The target was a NAC domain-containing protein from Brassicaceae, possibly a single domain of it.

Target sequence: MMKSRRDQSIEDAIVANYLKMMIDNVIVWPRHFLRSQDVYCKNPWTLFVTRDPMVLQAGGYFFVNRSVNSGKTDGCEYGCWRIIGRDKVIKSVTTGKILGLKKVYKFCKTEEPRSFIKFVEMEKRRARDKRIWAMEEYRFASAWKQDYVICKIRLLDPQPFEYMLSHHIRGYYK

Starting binder sequence: KLSKKQLKELSDLLFFSLKIFDRRARGEGDDDDVDVFSSALSSFMASIASSSGSSFSSSTYSQEDLLKFLESVV

Folding the sequences together gives this model.
């Protein structure tokens, strides 16, 4: 029922190869991917048009050019994305060849932003929410000029977040 | 090389596969997901074989088989 380590490895490899196809301009824009060039510099709740918990928990995939976002990873006004753990190496299932790297981020609010009282009151209610905005960032192992990534961004309950993180951390010790 | 249409179909299959993993992780997956995916992948593989003149073997396909195919063309 829960996602196994093998299932996670297969999923990671699928995403890495998907990214390769997009980098090579084989696929212009997958119709299922959400559009944003600025995922690192926006509060994550602004990236989605709905507040439906099921949609936010499923999350969304973004195809992002990091060169446009360079230097802004820590620049979000209301918080920042913090890397958790070390990069996970993504390997081919069949050959063991390195396909890319995966990073996990957690969005951490550092202080209440300057905002109108109404907005602050709404955000205070959400700040008491135990759910965690998580980002899984996929980077293809390529030459020095490739700056495109896929970002999977979702709102997770603590238990699913801890489960995801345990698979990420354990992959590097084994 | 795959045609533009075949690449769109491949992209749809890849995304479908990712949705299956997500549903399983949340305990929402079912056996129908696997059957629908296998059927769609079989149809895609048949269409690939038809365009290239390759033989097609009707079989049950999994997400791992999609990955193996993807790694062979990428």
């Amino acid at each position: 029922m829960m996602k196994s380590r093998r299932d996670q490895s297969i999923e990671d490899a699928i995403v890495a190869n998907y990214l390769k196809m997009m980098i090579d301009n084989v696929i212009v824009w997958p119709r299922h991917f959400l559009r944003s060039q600025d995922v690192y510099c926006k509060n994550p709740w602004t990236l989605f048009v709905t507040r439906d918990p099921m949609v936010l928990q499923a999350g969304g995939y973004f195809f992002v050019n990091r060169s446009v976002n360079s230097g802004k990873t820590d620049g979000c006004e209301y918080g920042c994305w913090r890397i958790i753990g070390r990069d996970k190496v993504i390997k081919s299932v069949t050959t063991g060849k390195i396909l890319g790297l995966k990073k996990v981020y957690k969005f951490c609010k550092t202080e209440e932003p300057r905002s109108f009282i109404k907005f602050v009151e709404m955000e205070k209610r959400r700040a008491r929410d135990k759910r965690i905005w998580a980002m899984e960032e996929y980077r293809f192992a390529s030459a020095w000029k490739q700056d495109y990534v896929i970002c999977k961004i979702r709102l997770l309950d603590p238990q699913p977040f801890e489960y995801m993180l345990s698979h990420h951390i354990r992959g590097y010790y084994k | 090389k795959l045609s533009k249409k075949q690449l769109k179909e491949l992209s749809d299959l890849l995304f479908f596969s990712l949705k299956i993993f997500d549903r399983r992780a949340r305990g929402e997956g079912d056996d129908d997901d696997v059957d629908v995916f296998s059927s769609a992948l079989s149809s895609f593989m048949a269409s690939i074989a038809s365009s290239s003149g390759s033989s097609f073997s009707s079989s049950t396909y999994s997400q791992e088989d999609l990955l193996k195919f993807l790694e062979s063309v990428v």

All structures and binding outcomes described here were computed rather than measured.

The first candidate carried V74S, at the binder's C-terminus. The thing to know about this change is that it left the predicted interaction with the target about the same. Valine had rested against target K20, whereas serine only grazed K20 and N17. This terminal contact evidently contributed little, and the starting design remained the template, the best design so far and the basis for the next change.

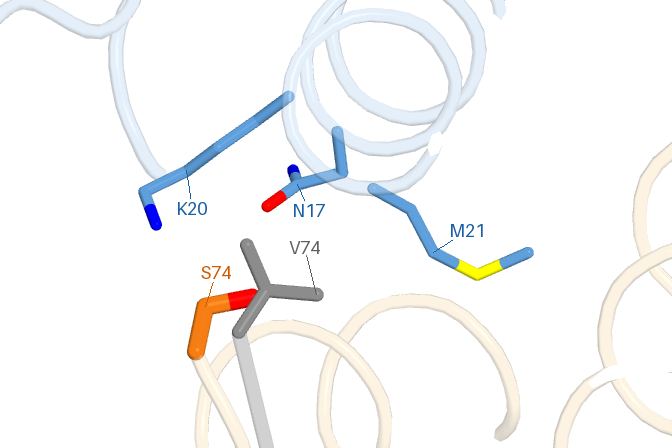
V74S is shown near target N17, K20 and M21, with the old side chain in gray, the new one in orange and target residues in blue. Only one of the repeated predictions is pictured each time, with dashes for its possible hydrogen bonds; only those that persist from model to model count as bonds in the text.

Relative to the template, F15K in helix 1 together with E64M in helix 3 made the predicted interaction weaker. F15 had packed against target H32; lysine hydrogen-bonded to that histidine and touched F33. Methionine kept the contact of E64 with target I10 and added V93, but could not form its salt bridge to R6. Binder D12 also lost its links to target R31 and H32. The new contacts apparently did not repay these losses, though neither change could be blamed alone.

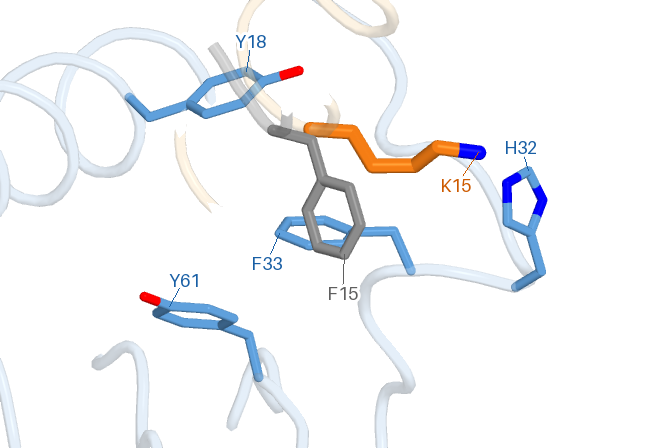
F15K is shown with target Y18, H32, F33 and Y61.

The combination of F15H and R26S appeared highly detrimental to predicted binding. In the template, F15 lay against target H32, and R26 against target Q57 and A58. Histidine offered a smaller, more polar ring, and serine had little of arginine's reach. No reliable bound arrangement emerged, so the damage could not be traced to particular contacts.

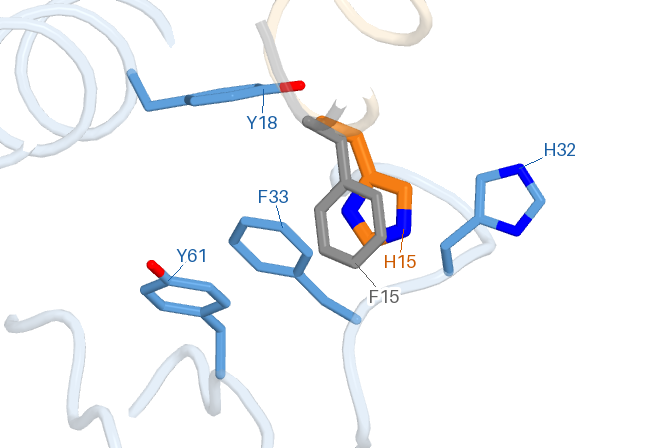
F15H is shown with target Y18, H32, F33 and Y61.

The next mutant was D22W, in helix 1, and its modelled binding was diminished. Aspartate had formed a salt bridge with target K152, while sitting close to the like charge of E11. Tryptophan removed both interactions, leaned on target A58 and hydrogen-bonded to the backbone of G59. Farther along the helix, S11 lost some contact with target Y18, and D12 lost its salt bridge to R31. The bulky ring may have shifted the helix, and the template kept its aspartate.

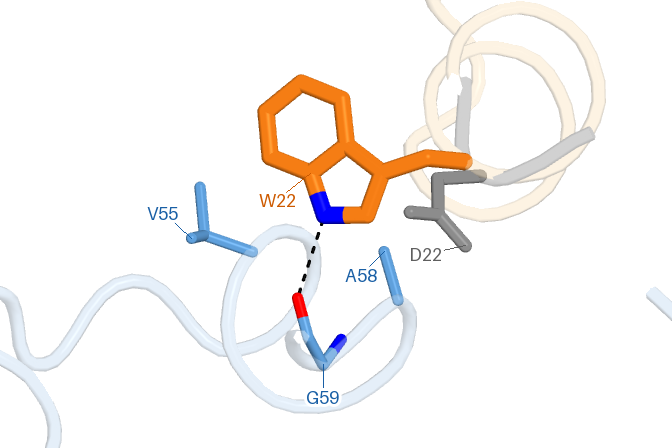
D22W is shown with target V55, A58 and G59, with the old binder laid onto the new pose.

The thing to know about E64S, tested alone, is that it weakened the predicted interaction. Glutamate had paired with target R6 and packed against I10, but the short, neutral serine scarcely reached either. Both length and negative charge therefore seemed useful here, which also fitted the earlier candidate containing E64M.

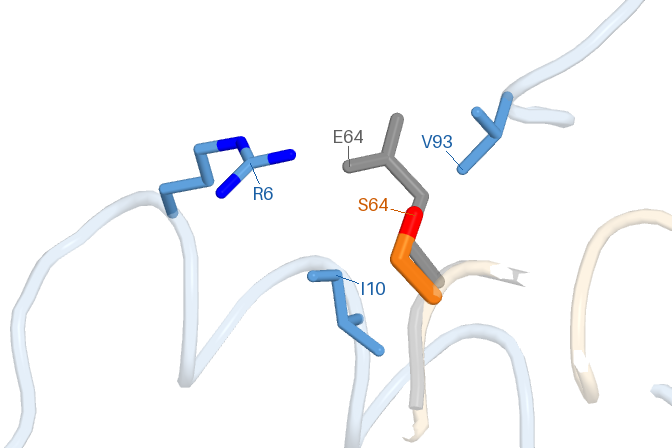
E64S is shown with target R6, I10 and V93.

Compared with the template, F21L combined with L70F made the computed interaction weaker. Leucine at position 21 touched the same target residues as phenylalanine had: D7, I10 and E11. At position 70, in helix 3, leucine had packed against target N17, while the larger phenylalanine found no lasting contact. Elsewhere, binder R24 gained a salt bridge to target D7, but D22 lost its bridge to K152 and D12 its hydrogen bond to H32. Poor fit at position 70 was a plausible cause, although the pair did not isolate it.

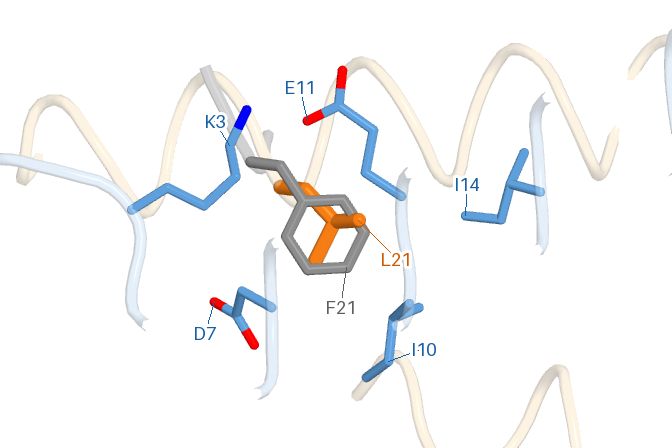
F21L is shown with target K3, D7, I10, E11 and I14.

S11F with D22I appeared severely detrimental to predicted binding. The small S11 had sat against target Y18 and hydrogen-bonded to it, and D22 had paired with target K152. Both replacements were nonpolar, and the model could not place this candidate on the target with confidence. Crowding by phenylalanine and the loss of polar partners were both possible explanations.

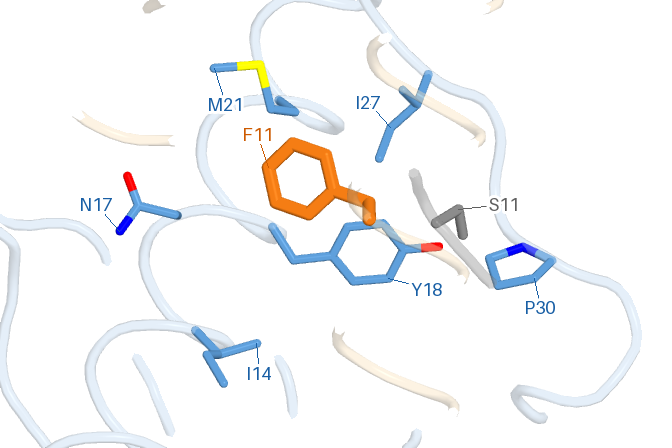
S11F is shown with target I14, N17, Y18, M21, I27 and P30.

For the mutant L67K, in helix 3, computed binding was greatly diminished. Leucine had nestled among target I10, A13, I14 and V93, all nonpolar, and with lysine no dependable complex was obtained. Burying a charge without a partner is costly, so this single change suggested that the patch required a hydrophobic side chain.

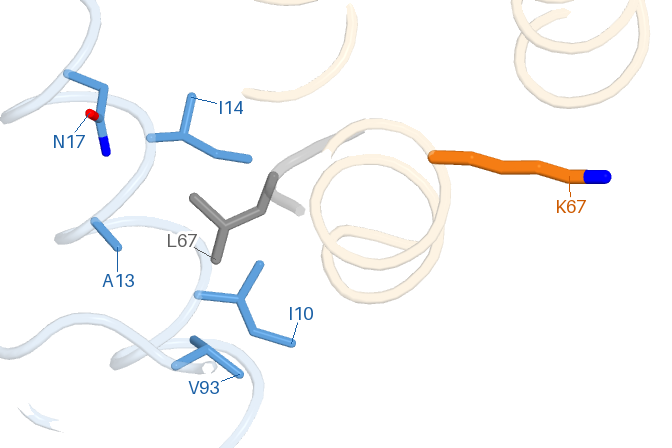
L67K is shown with target I10, A13, I14, N17 and V93, with the variant laid onto the earlier design's pose.

The thing to know about F21L paired with E71D is that it strengthened the predicted interaction. L21 again kept the contacts with target D7, I10 and E11, and binder R24 again formed a salt bridge with D7. In helix 3, the shorter aspartate preserved glutamate's hydrogen bonds to target S92 and T94, gave up one to the V93 backbone, and packed against T95 instead of S92. A less flexible side chain may have held this loop more economically, but neither change was tested alone. Both were carried forward in the new template.

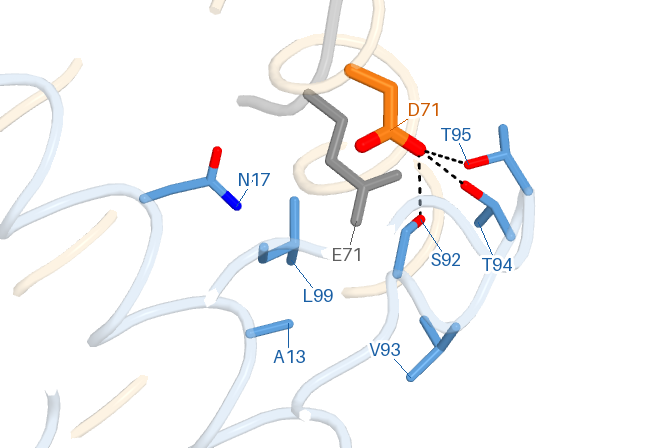
E71D is shown with target A13, N17, S92, V93, T94, T95 and L99.

Against this template, F15I with L18W made the modelled interaction much weaker. F15 had packed on target H32 and F33, whereas isoleucine touched P30 instead. Binder L18 had fitted among target E11, I14, V15 and Y61; tryptophan kept only Y61 of these and met Y18 and F33. The exchange of partners at both positions suggested that helix 1 had been displaced from its seat.

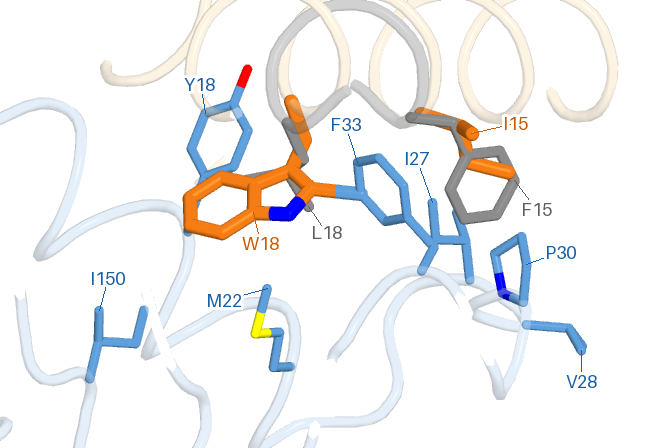
L18W and F15I are shown with target Y18, M22, I27, V28, P30, F33 and I150, with the old binder laid onto the new pose.

L70V appeared inconsequential for predicted binding. Valine packed against target N17 just as leucine had, and the binder's F15 gained a hydrogen bond, involving the backbone, with target Y18. A smaller aliphatic residue thus seemed sufficient where phenylalanine had failed to hold contact. With no clear advantage, the change was not kept.

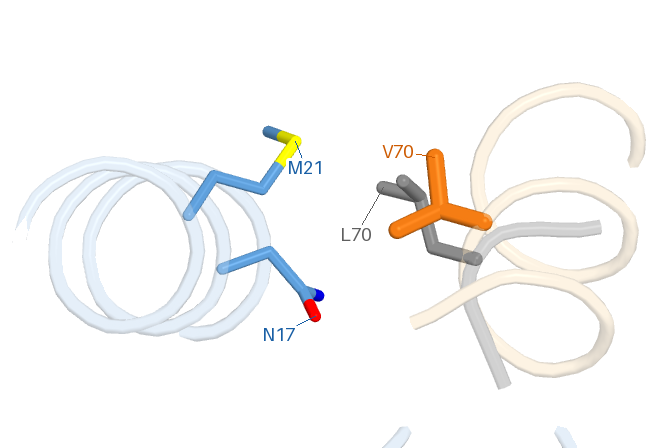
L70V is shown with target N17 and M21.

In the mutant carrying S11Q and L21M, expected binding was diminished. Glutamine packed against target Y18 and I27 but lacked serine's hydrogen bond to Y18. Methionine touched the same D7, I10 and E11 as leucine, and binder D22 gained a salt bridge to target K3. The missing hydrogen bond was the most visible loss, although a cost from methionine could not be excluded.

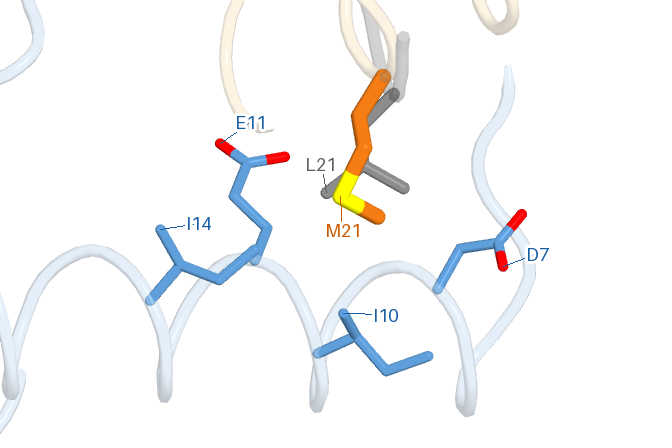
L21M is shown with target D7, I10, E11 and I14.

The thing to know about L67M is that it left the predicted interaction essentially unchanged. Methionine retained target I14 and V93 but lost I10 and A13, and binder E64 lost its salt bridge to target R6. The contacts did not explain why these losses cost so little. The contrast with lysine nevertheless suggested that nonpolar character mattered more than exact shape. The template kept L67.

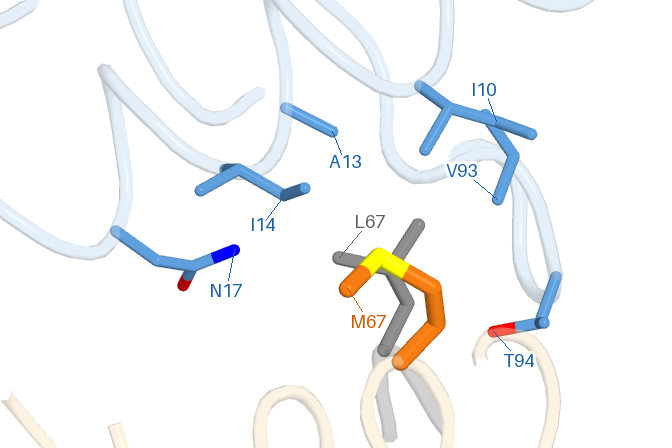
L67M is shown with target I10, A13, I14, N17, V93 and T94.

Relative to the template, L18W together with A25W made the computed interaction weaker. W18 reached target Y18, F33 and I150 and hydrogen-bonded to Y61, but lost leucine's contact with I14. W25 kept alanine's contact with target K3 and added R154, but lost the backbone hydrogen bond to M2. Binder S11 also lost its hydrogen bond to target Y18. The large rings touched more of the target, seemingly at the expense of the close fit of helix 1.

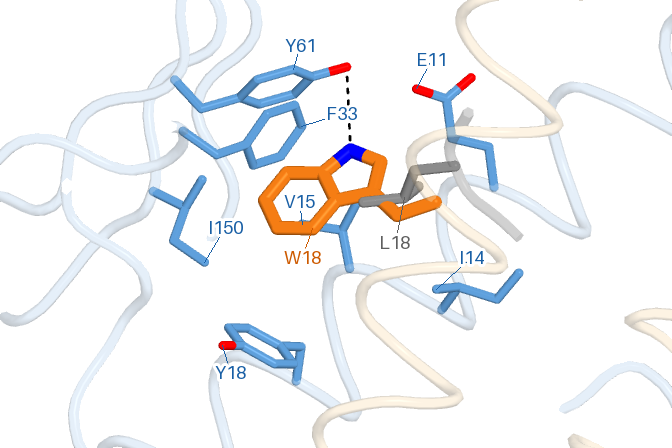
L18W is shown with target E11, I14, V15, Y18, F33, Y61 and I150.

K68R, in helix 3, appeared to make little difference to predicted binding. Both residues were long and positively charged, and both rested against target T94. Arginine found no additional partner, and the template retained lysine.

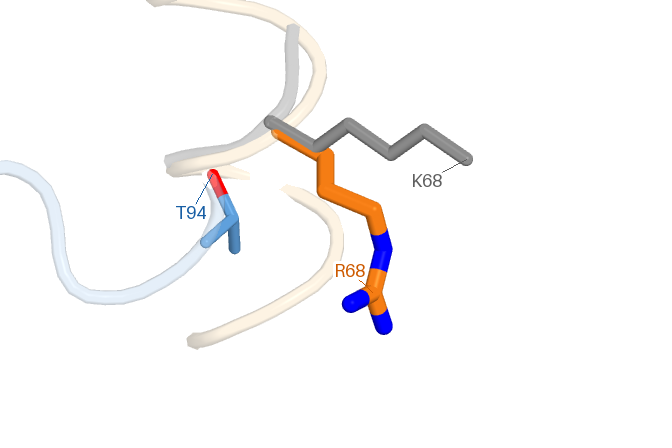
K68R is shown with target T94.

The next mutant was L14M, in helix 1, and its modelled binding was enhanced. Leucine had packed against target I14 and Y18. Methionine kept both and extended to N17 and M21, while binder F15 gained a hydrogen bond, involving the backbone, with target Y18. The longer, unbranched side chain probably followed the surface of the target helix more closely without crowding it. This candidate became the template.

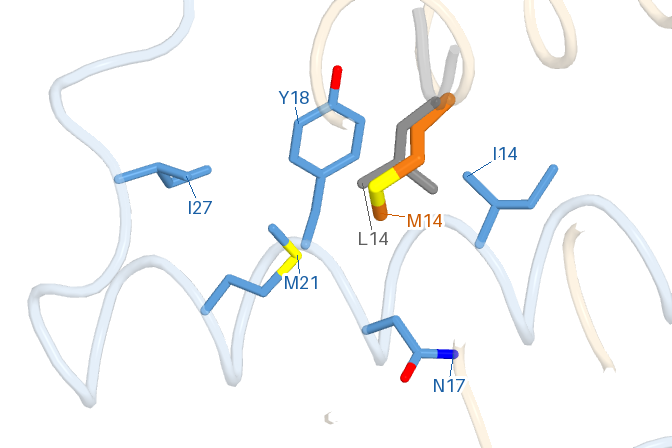
L14M is shown with target I14, N17, Y18, M21 and I27.

The thing to know about L18E is that it greatly weakened the predicted interaction. Binder L18 had been surrounded by target E11, I14, V15, Y18 and Y61, and the glutamate candidate yielded no trustworthy bound structure. A carboxylate here would probably have had to shed water in a largely nonpolar pocket while facing the like charge of E11. The change was discarded.

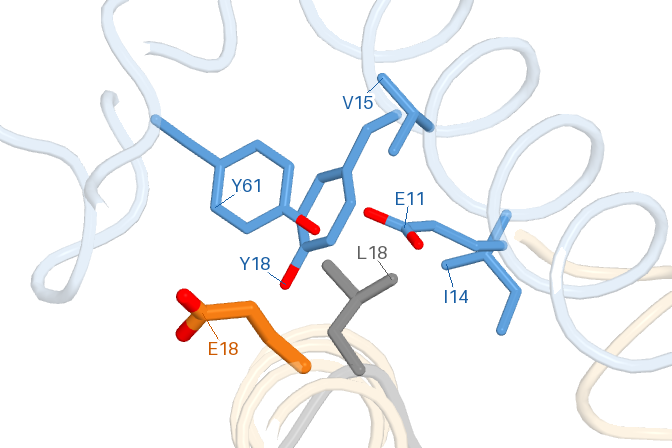
L18E is shown with target E11, I14, V15, Y18 and Y61, with the variant laid onto the earlier design's pose.

The best design overall therefore combined L14M, F21L and E71D. It was predicted to bind far better than the starting design, and its interface was modelled with confidence.

Final binder sequence: KLSKKQLKELSDLMFFSLKILDRRARGEGDDDDVDVFSSALSSFMASIASSSGSSFSSSTYSQEDLLKFLDSVV

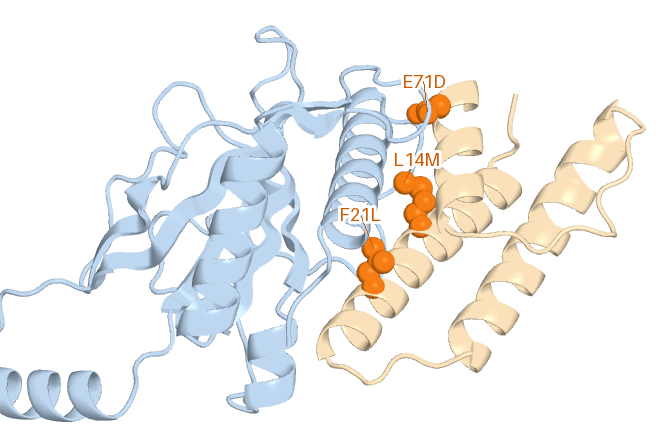
The final complex is shown with the target in pale blue, the binder in pale orange and the side chains that differ from the start as orange spheres.

Taken together, the predictions favored a binder that covered the target helix from I10 to M21 with medium-sized hydrophobic side chains. Binder position 18 suited leucine, against target I14, V15, Y18 and Y61. Position 67 accepted leucine or methionine, against target I14 and V93. Position 14 preferred methionine, which reached target N17 and M21. The best design also had leucine at 21 and phenylalanine at 15, the latter against target H32, although both positions were varied only in combination with others.

Around this core, the predictions favored well-placed polar groups: serine at binder position 11 for target Y18, glutamate at 64 for R6, and aspartate at 71 for S92 and T94. Aspartate was retained at 22, while binder D12 and R24 paired with target R31 and D7. Positions 68, 70 and 74 tolerated modest substitutions without gain.

The predictions argued most strongly against a charged residue at binder position 18 or 67. They also disfavored shortening E64 to serine and introducing bulky aromatics along helix 1, since every candidate with a new tryptophan or phenylalanine there was expected to bind less well, even when it reached new parts of the target.